Designing a minibinder for ribosomal protein uL24c

The target was large ribosomal subunit protein uL24c from Cyanidiaceae.

Target sequence: MKNTIKKGNQVLVLSGNSKGQIGEVLVIDRKRKQLVVKGINQKTKHMKPKRQGEVGQIIRREYPIHMSQVRLWNG

Starting binder: PLSEAELRRIMESLANASEAEIRRFYRQNADRMDDILSDLFPFARQLSGEEGPDAMDVAVRLLFVFDEENQ

Predicted starting complex, target first:
């Protein structure tokens, strides 16, 4: 229970493609041991238009990272 | 636990869904959303190629709605 990461806390990424980045926790999923961190692990998805003649959408979204890849950042 | 066939149907039906469609799916499945999320994330991680990112996007979009509803 001590040092439990909570929504709104800042975390430091310890491994992976986002190693060394610090960001605010947007969503925490304790059951699945993952979290989404603002501005970190973003992926671009091109959504095709649903109707002929419309422009498709480009979406950037933070993808979850495992809790073992981060630690609470106290400054 | 959901079958792979059902998980694929969920991914395919929501892959290019609007936010309203995602929220409608959530509302229609709210009582089972925890199970759906628990099965959908591993399913998405097993996929390769273009299906993987699409499945993960669906899972993440549902997770955000789940978080809003369970604050």
């Amino acid at each position: 229970m001590k040092n439990t990461i909570k929504k709104g806390n800042q975390v430091l990424v310890l491994s992976g493609n986002s190693k060394g980045q610090i960001g605010e926790v947007l969503v925490i999923d304790r059951k699945r041991k993952q979290l989404v961190v603002k501005g970190i692990n973003q992926k671009t998805k091109h959504m095709k238009p649903k109707r002929q003649g419309e422009v498709g959408q480009i979406i950037r979204r933070e993808y979850p990272i495992h809790m073992s890849q981060v630690r609470l950042w106290n400054g | 636990p959901l079958s792979e066939a059902e998980l694929r149907r969920i991914m395919e039906s929501l892959a290019n869904a609007s936010e309203a469609e995602i929220r409608r799916f959530y509302r229609q499945n709210a009582d089972r959303m925890d199970d759906i999320l628990s099965d959908l994330f591993p399913f998405a991680r097993q996929l390769s190629g273009e299906e993987g990112p699409d499945a993960m996007d669906v899972a993440v979009r549902l997770l955000f709605v789940f978080d809003e509803e369970n604050q």

Every structure and binding effect described here was computed, not measured.

Step 1. Tyrosines in place of the binder's Met56 and Leu63 presumably made it inferior to the starting design. Both positions lay in helix 4, with Met56 against the target's Tyr63 and Pro64, and Leu63 against its Val27 and Asp29. The variant could not be placed reliably on the target. Rigid rings may have crowded these contacts, but neither swap could be blamed alone.

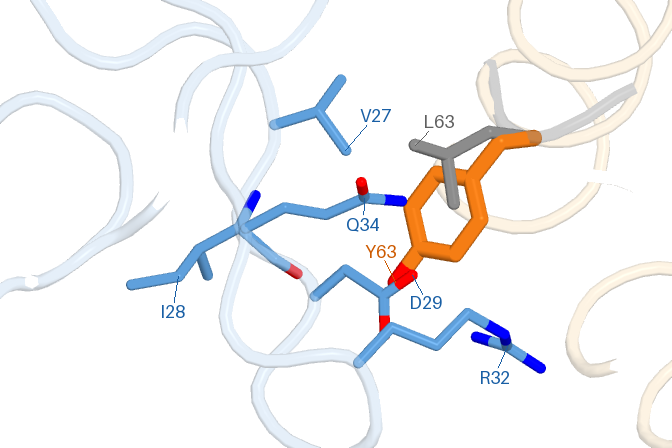
Tyrosine in place of Leu63, overlaid on the earlier pose near target Val27, Asp29 and Arg32, with the old side chain gray, the new one orange and target residues blue. Each close-up shows one of several predicted models, with close polar atoms joined by dashes; a bond that most other predictions lack is treated as absent in the text.

Step 2. With glutamine in place of binder Asp34 and glycine in place of binder Arg61, modelled binding dropped. Asp34, in helix 3, had formed salt bridges with target Lys31 and Arg32, which a neutral amide cannot make. Binder Arg61 had touched the target's own Arg61 despite their like charges. Glycine removed that charge but tends to loosen helices, so either swap could explain the uncertain pose that resulted.

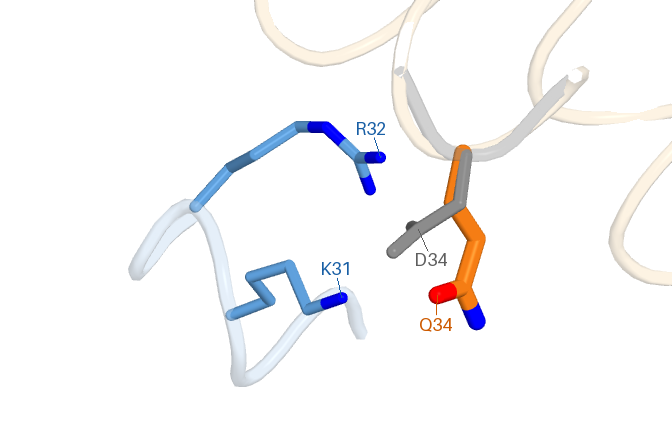
Glutamine in place of Asp34, overlaid on the earlier pose beside target Lys31 and Arg32.

Step 3. Given tryptophan in place of Asp34 and arginine in place of Gln71, the binder ended up weaker in the prediction. The first swap again removed the acid facing target Lys31 and Arg32. The second put a positive charge at the binder's tail, which had only grazed target Lys7. No dependable complex emerged, and the two effects could not be separated.

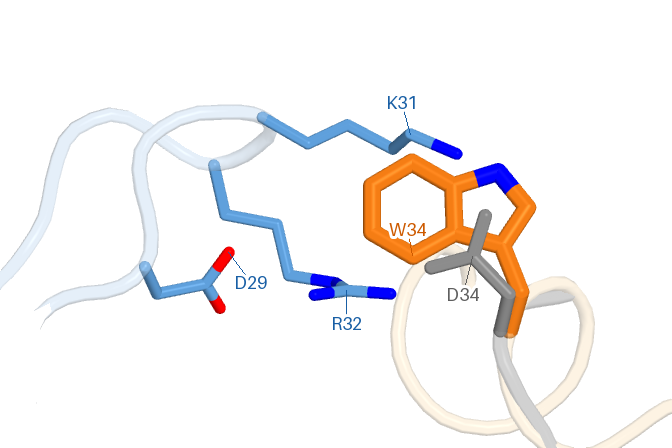
Tryptophan in place of Asp34, overlaid on the earlier pose near target Asp29, Lys31 and Arg32.

Step 4. Glutamate in place of Asp67 presumably left the binder inferior to the best design so far. Late in helix 4, Asp67 had paired with target Lys7 while resting against Val27. Glutamate kept the charge, yet its pose was uncertain, suggesting that the shorter reach of aspartate mattered.

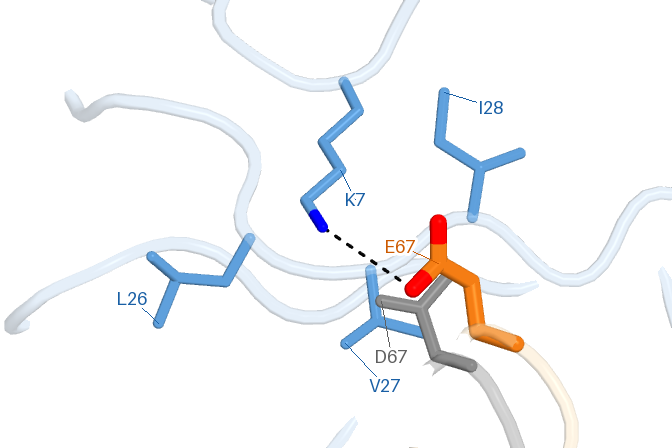
Glutamate in place of Asp67, near target Lys7, Leu26, Val27 and Ile28.

Step 5. Tryptophan in place of Ser38 was tried with tyrosine in place of Gln71, and computed binding fell. From helix 3, Ser38 had hydrogen-bonded to target Arg32. A bulky indole could hardly reproduce that geometry, though the change at the tail may also have contributed. The model found no convincing fit for the pair.

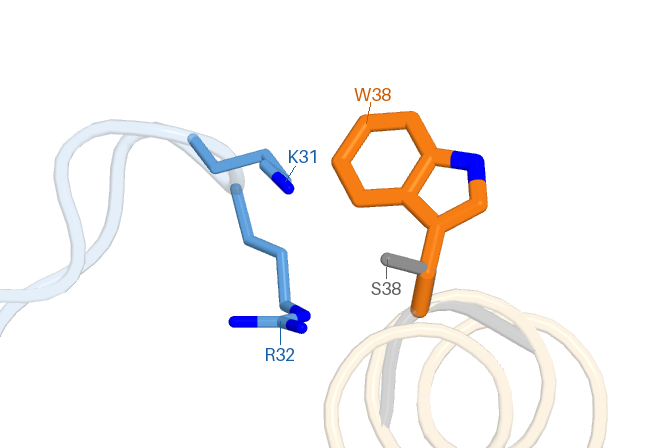
Tryptophan in place of Ser38, overlaid on the earlier pose beside target Lys31 and Arg32.

Step 6. Leucine in place of Phe41 gave a binder predicted to be weaker. The ring had extended from helix 3 to lie against target Arg32, Gln34 and Pro64. With leucine the binding mode became unclear, probably because a smaller, branched group could not cover the same surface as a flat ring.

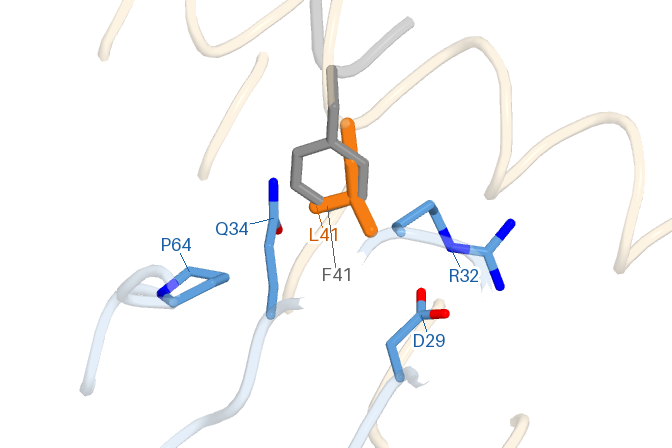
Leucine in place of Phe41, among target Asp29, Arg32, Gln34 and Pro64.

Step 7. For binding the target, asparagine in place of Asp57 was presumably inferior to the best design so far. Asp57, in helix 4, had made salt bridges to target Lys45 and Arg61. Asparagine has nearly the same shape without the charge, so the failure to find a reliable pose pointed to the charge as the important feature.

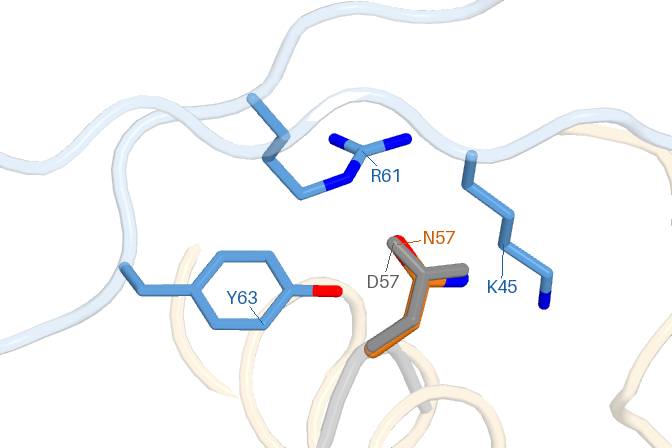
Asparagine in place of Asp57, overlaid on the earlier pose near target Lys45, Arg61 and Tyr63.

Step 8. When methionine was tried in place of Asp57, binding dropped, according to the model. A flexible nonpolar chain might have lain along target Lys45, but it could not pair with the charge there or on target Arg61. The placement was again doubtful, consistent with a need for an acid.

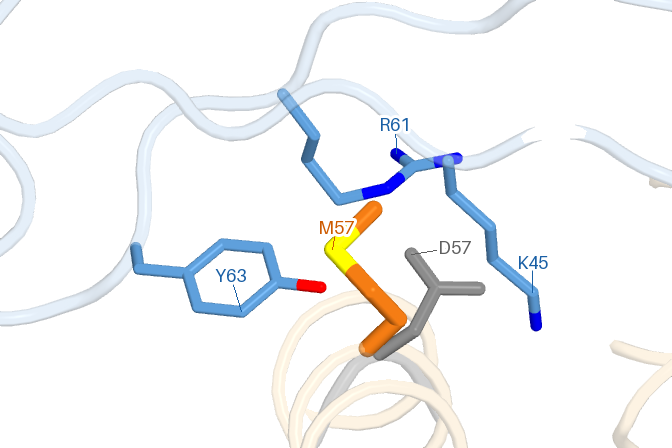
Methionine in place of Asp57, overlaid on the earlier pose near target Lys45, Arg61 and Tyr63.

Step 9. With tyrosine in place of Glu21, the binder came out computationally weaker. Glu21 had reached from helix 2 to form a salt bridge with Lys50 in a target loop. The variant yielded no trustworthy complex, which suggested that an aromatic ring was a poor substitute for that ion pair.

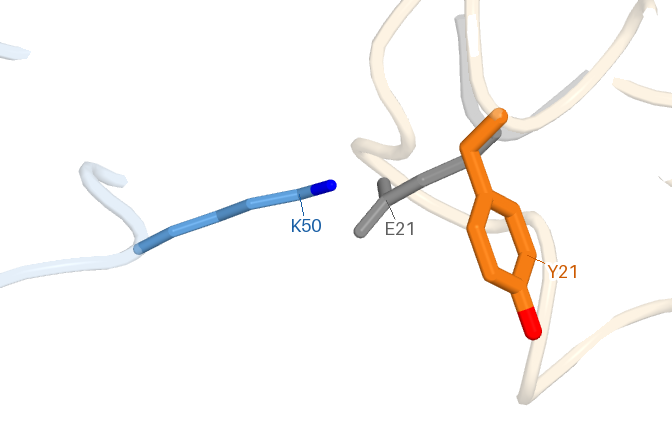
Tyrosine in place of Glu21, beside target Lys50.

Step 10. Arginine in place of Leu63 presumably made the binder inferior to the best design so far, which was still the starting design. Leucine had nestled against target Val27 and Asp29. Arginine might have paired with that aspartate, but no settled pose appeared. A compact nonpolar group probably suited Val27 better, a reading that also fitted the tyrosine in step 1.

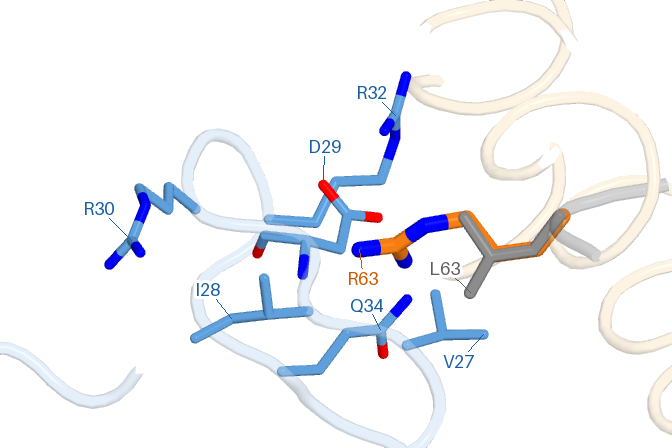
Arginine in place of Leu63, overlaid on the earlier pose near target Val27, Asp29, Arg30 and Arg32.

Step 11. Glutamate in place of Ser13 was tried with arginine in place of Gln46, and modelled binding rose. Neither position, in helices 1 and 3 respectively, kept a lasting contact with the target before or after. The contacts therefore did not explain the gain, and neither swap could be credited alone. Both were carried forward.

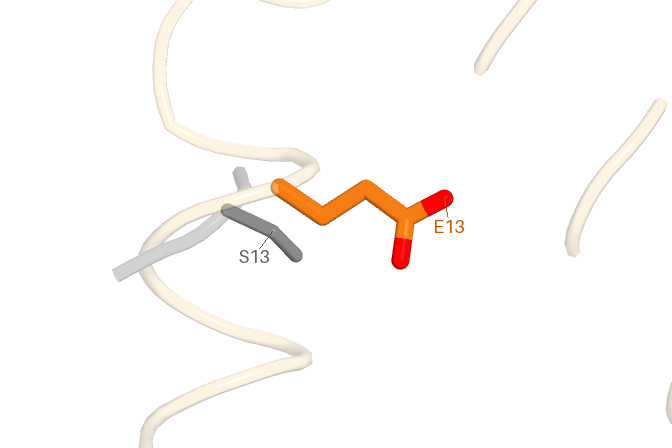
Glutamate in place of Ser13, with no target residue close enough to be drawn.

Step 12. With aspartate in place of Glu4, the binder ended up stronger in the prediction. Neither acid at this helix 1 position engaged the target consistently, and elsewhere binder Met56 lost its contact with target Pro64. These details offered no reason for the improvement. The swap joined the best design so far.

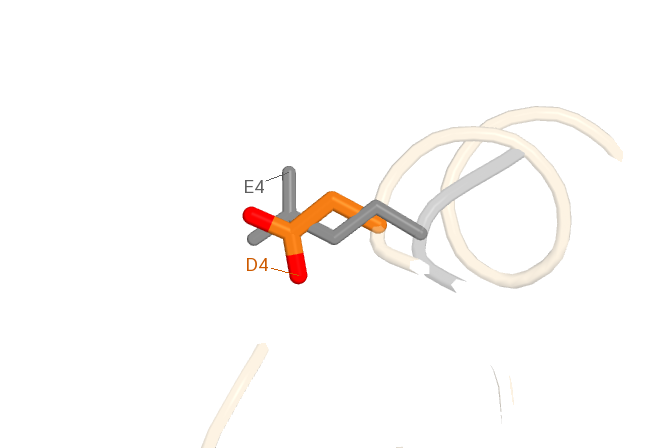
Aspartate in place of Glu4, with no target residue close enough to be drawn.

Step 13. Leucine in place of Pro53 presumably made the binder far superior to the best design so far. Early in helix 4, proline had by then only brushed target Tyr63, whereas leucine lay against Lys43, Lys45 and Tyr63. It probably gained nonpolar contact with the ring and the lysines' hydrocarbon stems. Binder Glu50 also acquired a salt bridge to target Lys48, and binder Asp57 came against Tyr63, while Asp57 and Val60 lost their close packing with target Arg61. Leucine was kept.

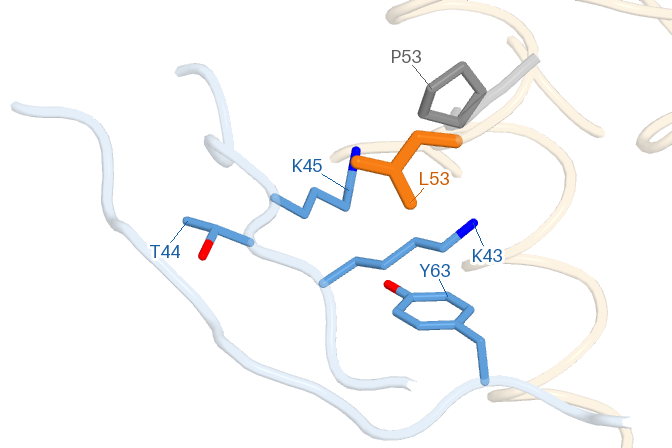
Leucine in place of Pro53, near target Lys43, Thr44, Lys45 and Tyr63.

Step 14. When aspartate was tried in place of Leu37, computed binding fell sharply. Leu37, in helix 3, had rested against target Arg32. An acid might seem a natural partner for arginine, yet the variant had no credible pose. Binder Asp34 already supplied that charge, and leucine's role was more likely to provide a nonpolar surface.

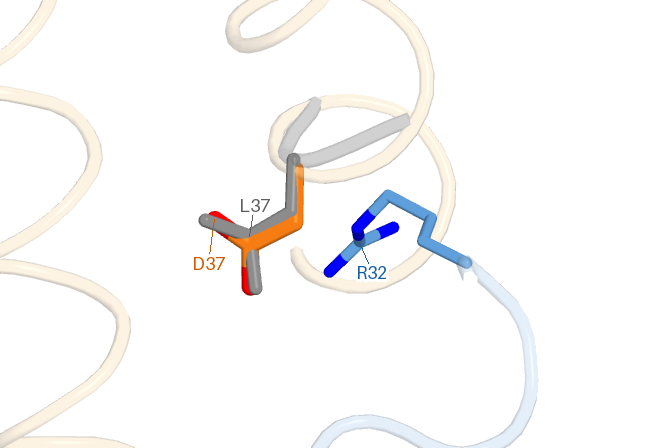
Aspartate in place of Leu37, beside target Arg32.

Step 15. With glutamate in place of Asp34, the binder was predicted to bind much like the best design so far. Glutamate preserved the salt bridges to target Lys31 and Arg32 and the contact along Lys31, though a backbone hydrogen bond with Arg32 disappeared. Charge seemed to matter more than length here, in contrast to binder position 67. Aspartate stayed.

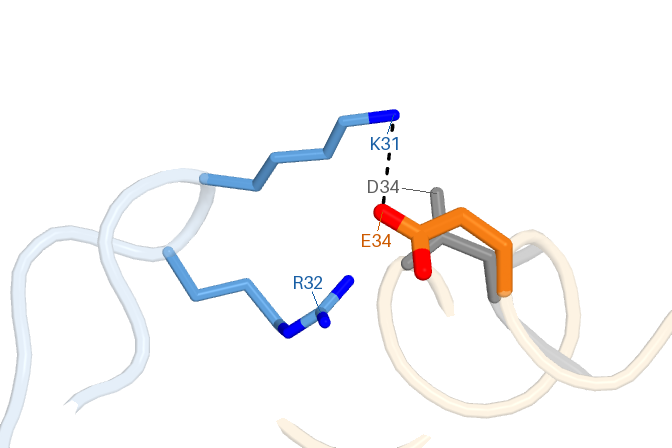
Glutamate in place of Asp34, beside target Lys31 and Arg32.

Step 16. Phenylalanine in place of Leu37, together with lysine in place of Val60, presumably made the binder far inferior to the best design so far. Leu37 had supported target Arg32, and Val60, in helix 4, had sat against target Tyr63 and Pro64. The complex could no longer be modelled with confidence. The ring may have been too large, or lysine ill suited to a nonpolar spot near target Arg61, but neither was tested alone.

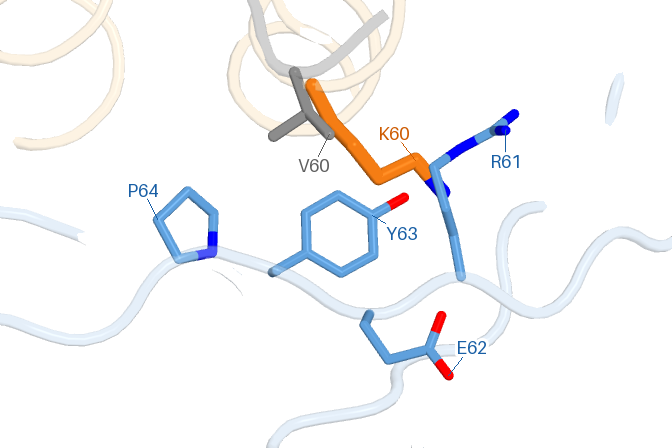
Lysine in place of Val60, overlaid on the earlier pose near target Arg61, Glu62, Tyr63 and Pro64.

Step 17. Tyrosine was tried in place of Arg45, and binding held steady in the model. From helix 3, arginine had hydrogen-bonded to target Gln34, while tyrosine only skimmed Gln34 and Pro64. That bond apparently contributed little, or the light ring contact offset its loss. Arginine was retained.

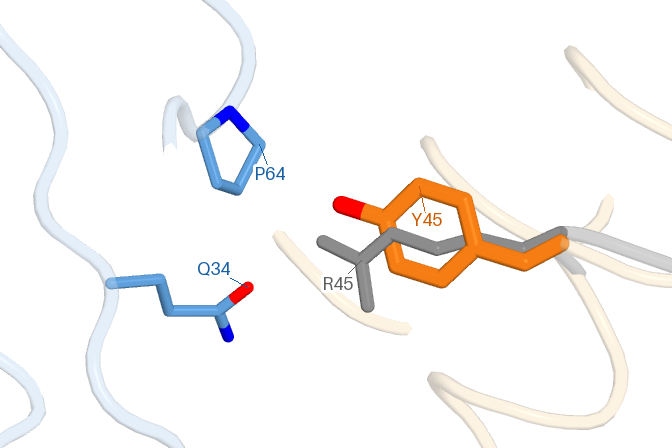
Tyrosine in place of Arg45, near target Gln34 and Pro64.

The best design overall came from step 13 and carried Asp4, Glu13, Arg46 and Leu53. It was predicted to bind far better than the starting design, with a confidently modelled interface.

Final binder: PLSDAELRRIMEELANASEAEIRRFYRQNADRMDDILSDLFPFARRLSGEEGLDAMDVAVRLLFVFDEENQ

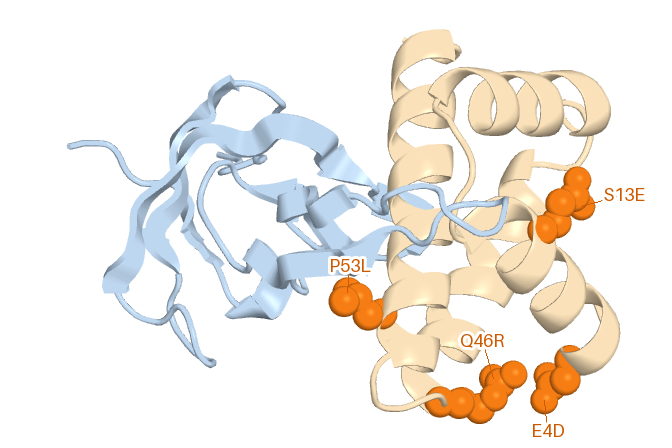
The final complex, with the target pale blue, the binder pale orange and side chains that differ from the start as orange spheres.

The predictions favored a binder that met this basic target with well-placed acids, mostly on helices 3 and 4. These were aspartate or glutamate at binder position 34 for target Lys31 and Arg32, aspartate at 57 near target Lys45 and Arg61, aspartate specifically at 67 for target Lys7, and glutamate at 21 for target Lys50.

Between the charges, they favored fitted nonpolar groups: binder Leu37 against target Arg32, Phe41 across Arg32, Gln34 and Pro64, and Leu63 against Val27. The largest predicted gain came from Leu53, against target Lys43, Lys45 and Tyr63. Binder Ser38, Met56 and Val60 also belonged to the interface, but were changed only in paired swaps, so their individual requirements remained open. Position 45 accepted arginine or tyrosine.

The changes to avoid, by these predictions, were removing the interface acids, lengthening Asp67, shrinking Phe41, and putting charge in place of Leu37 or Leu63, even where an opposite charge on the target lay close by.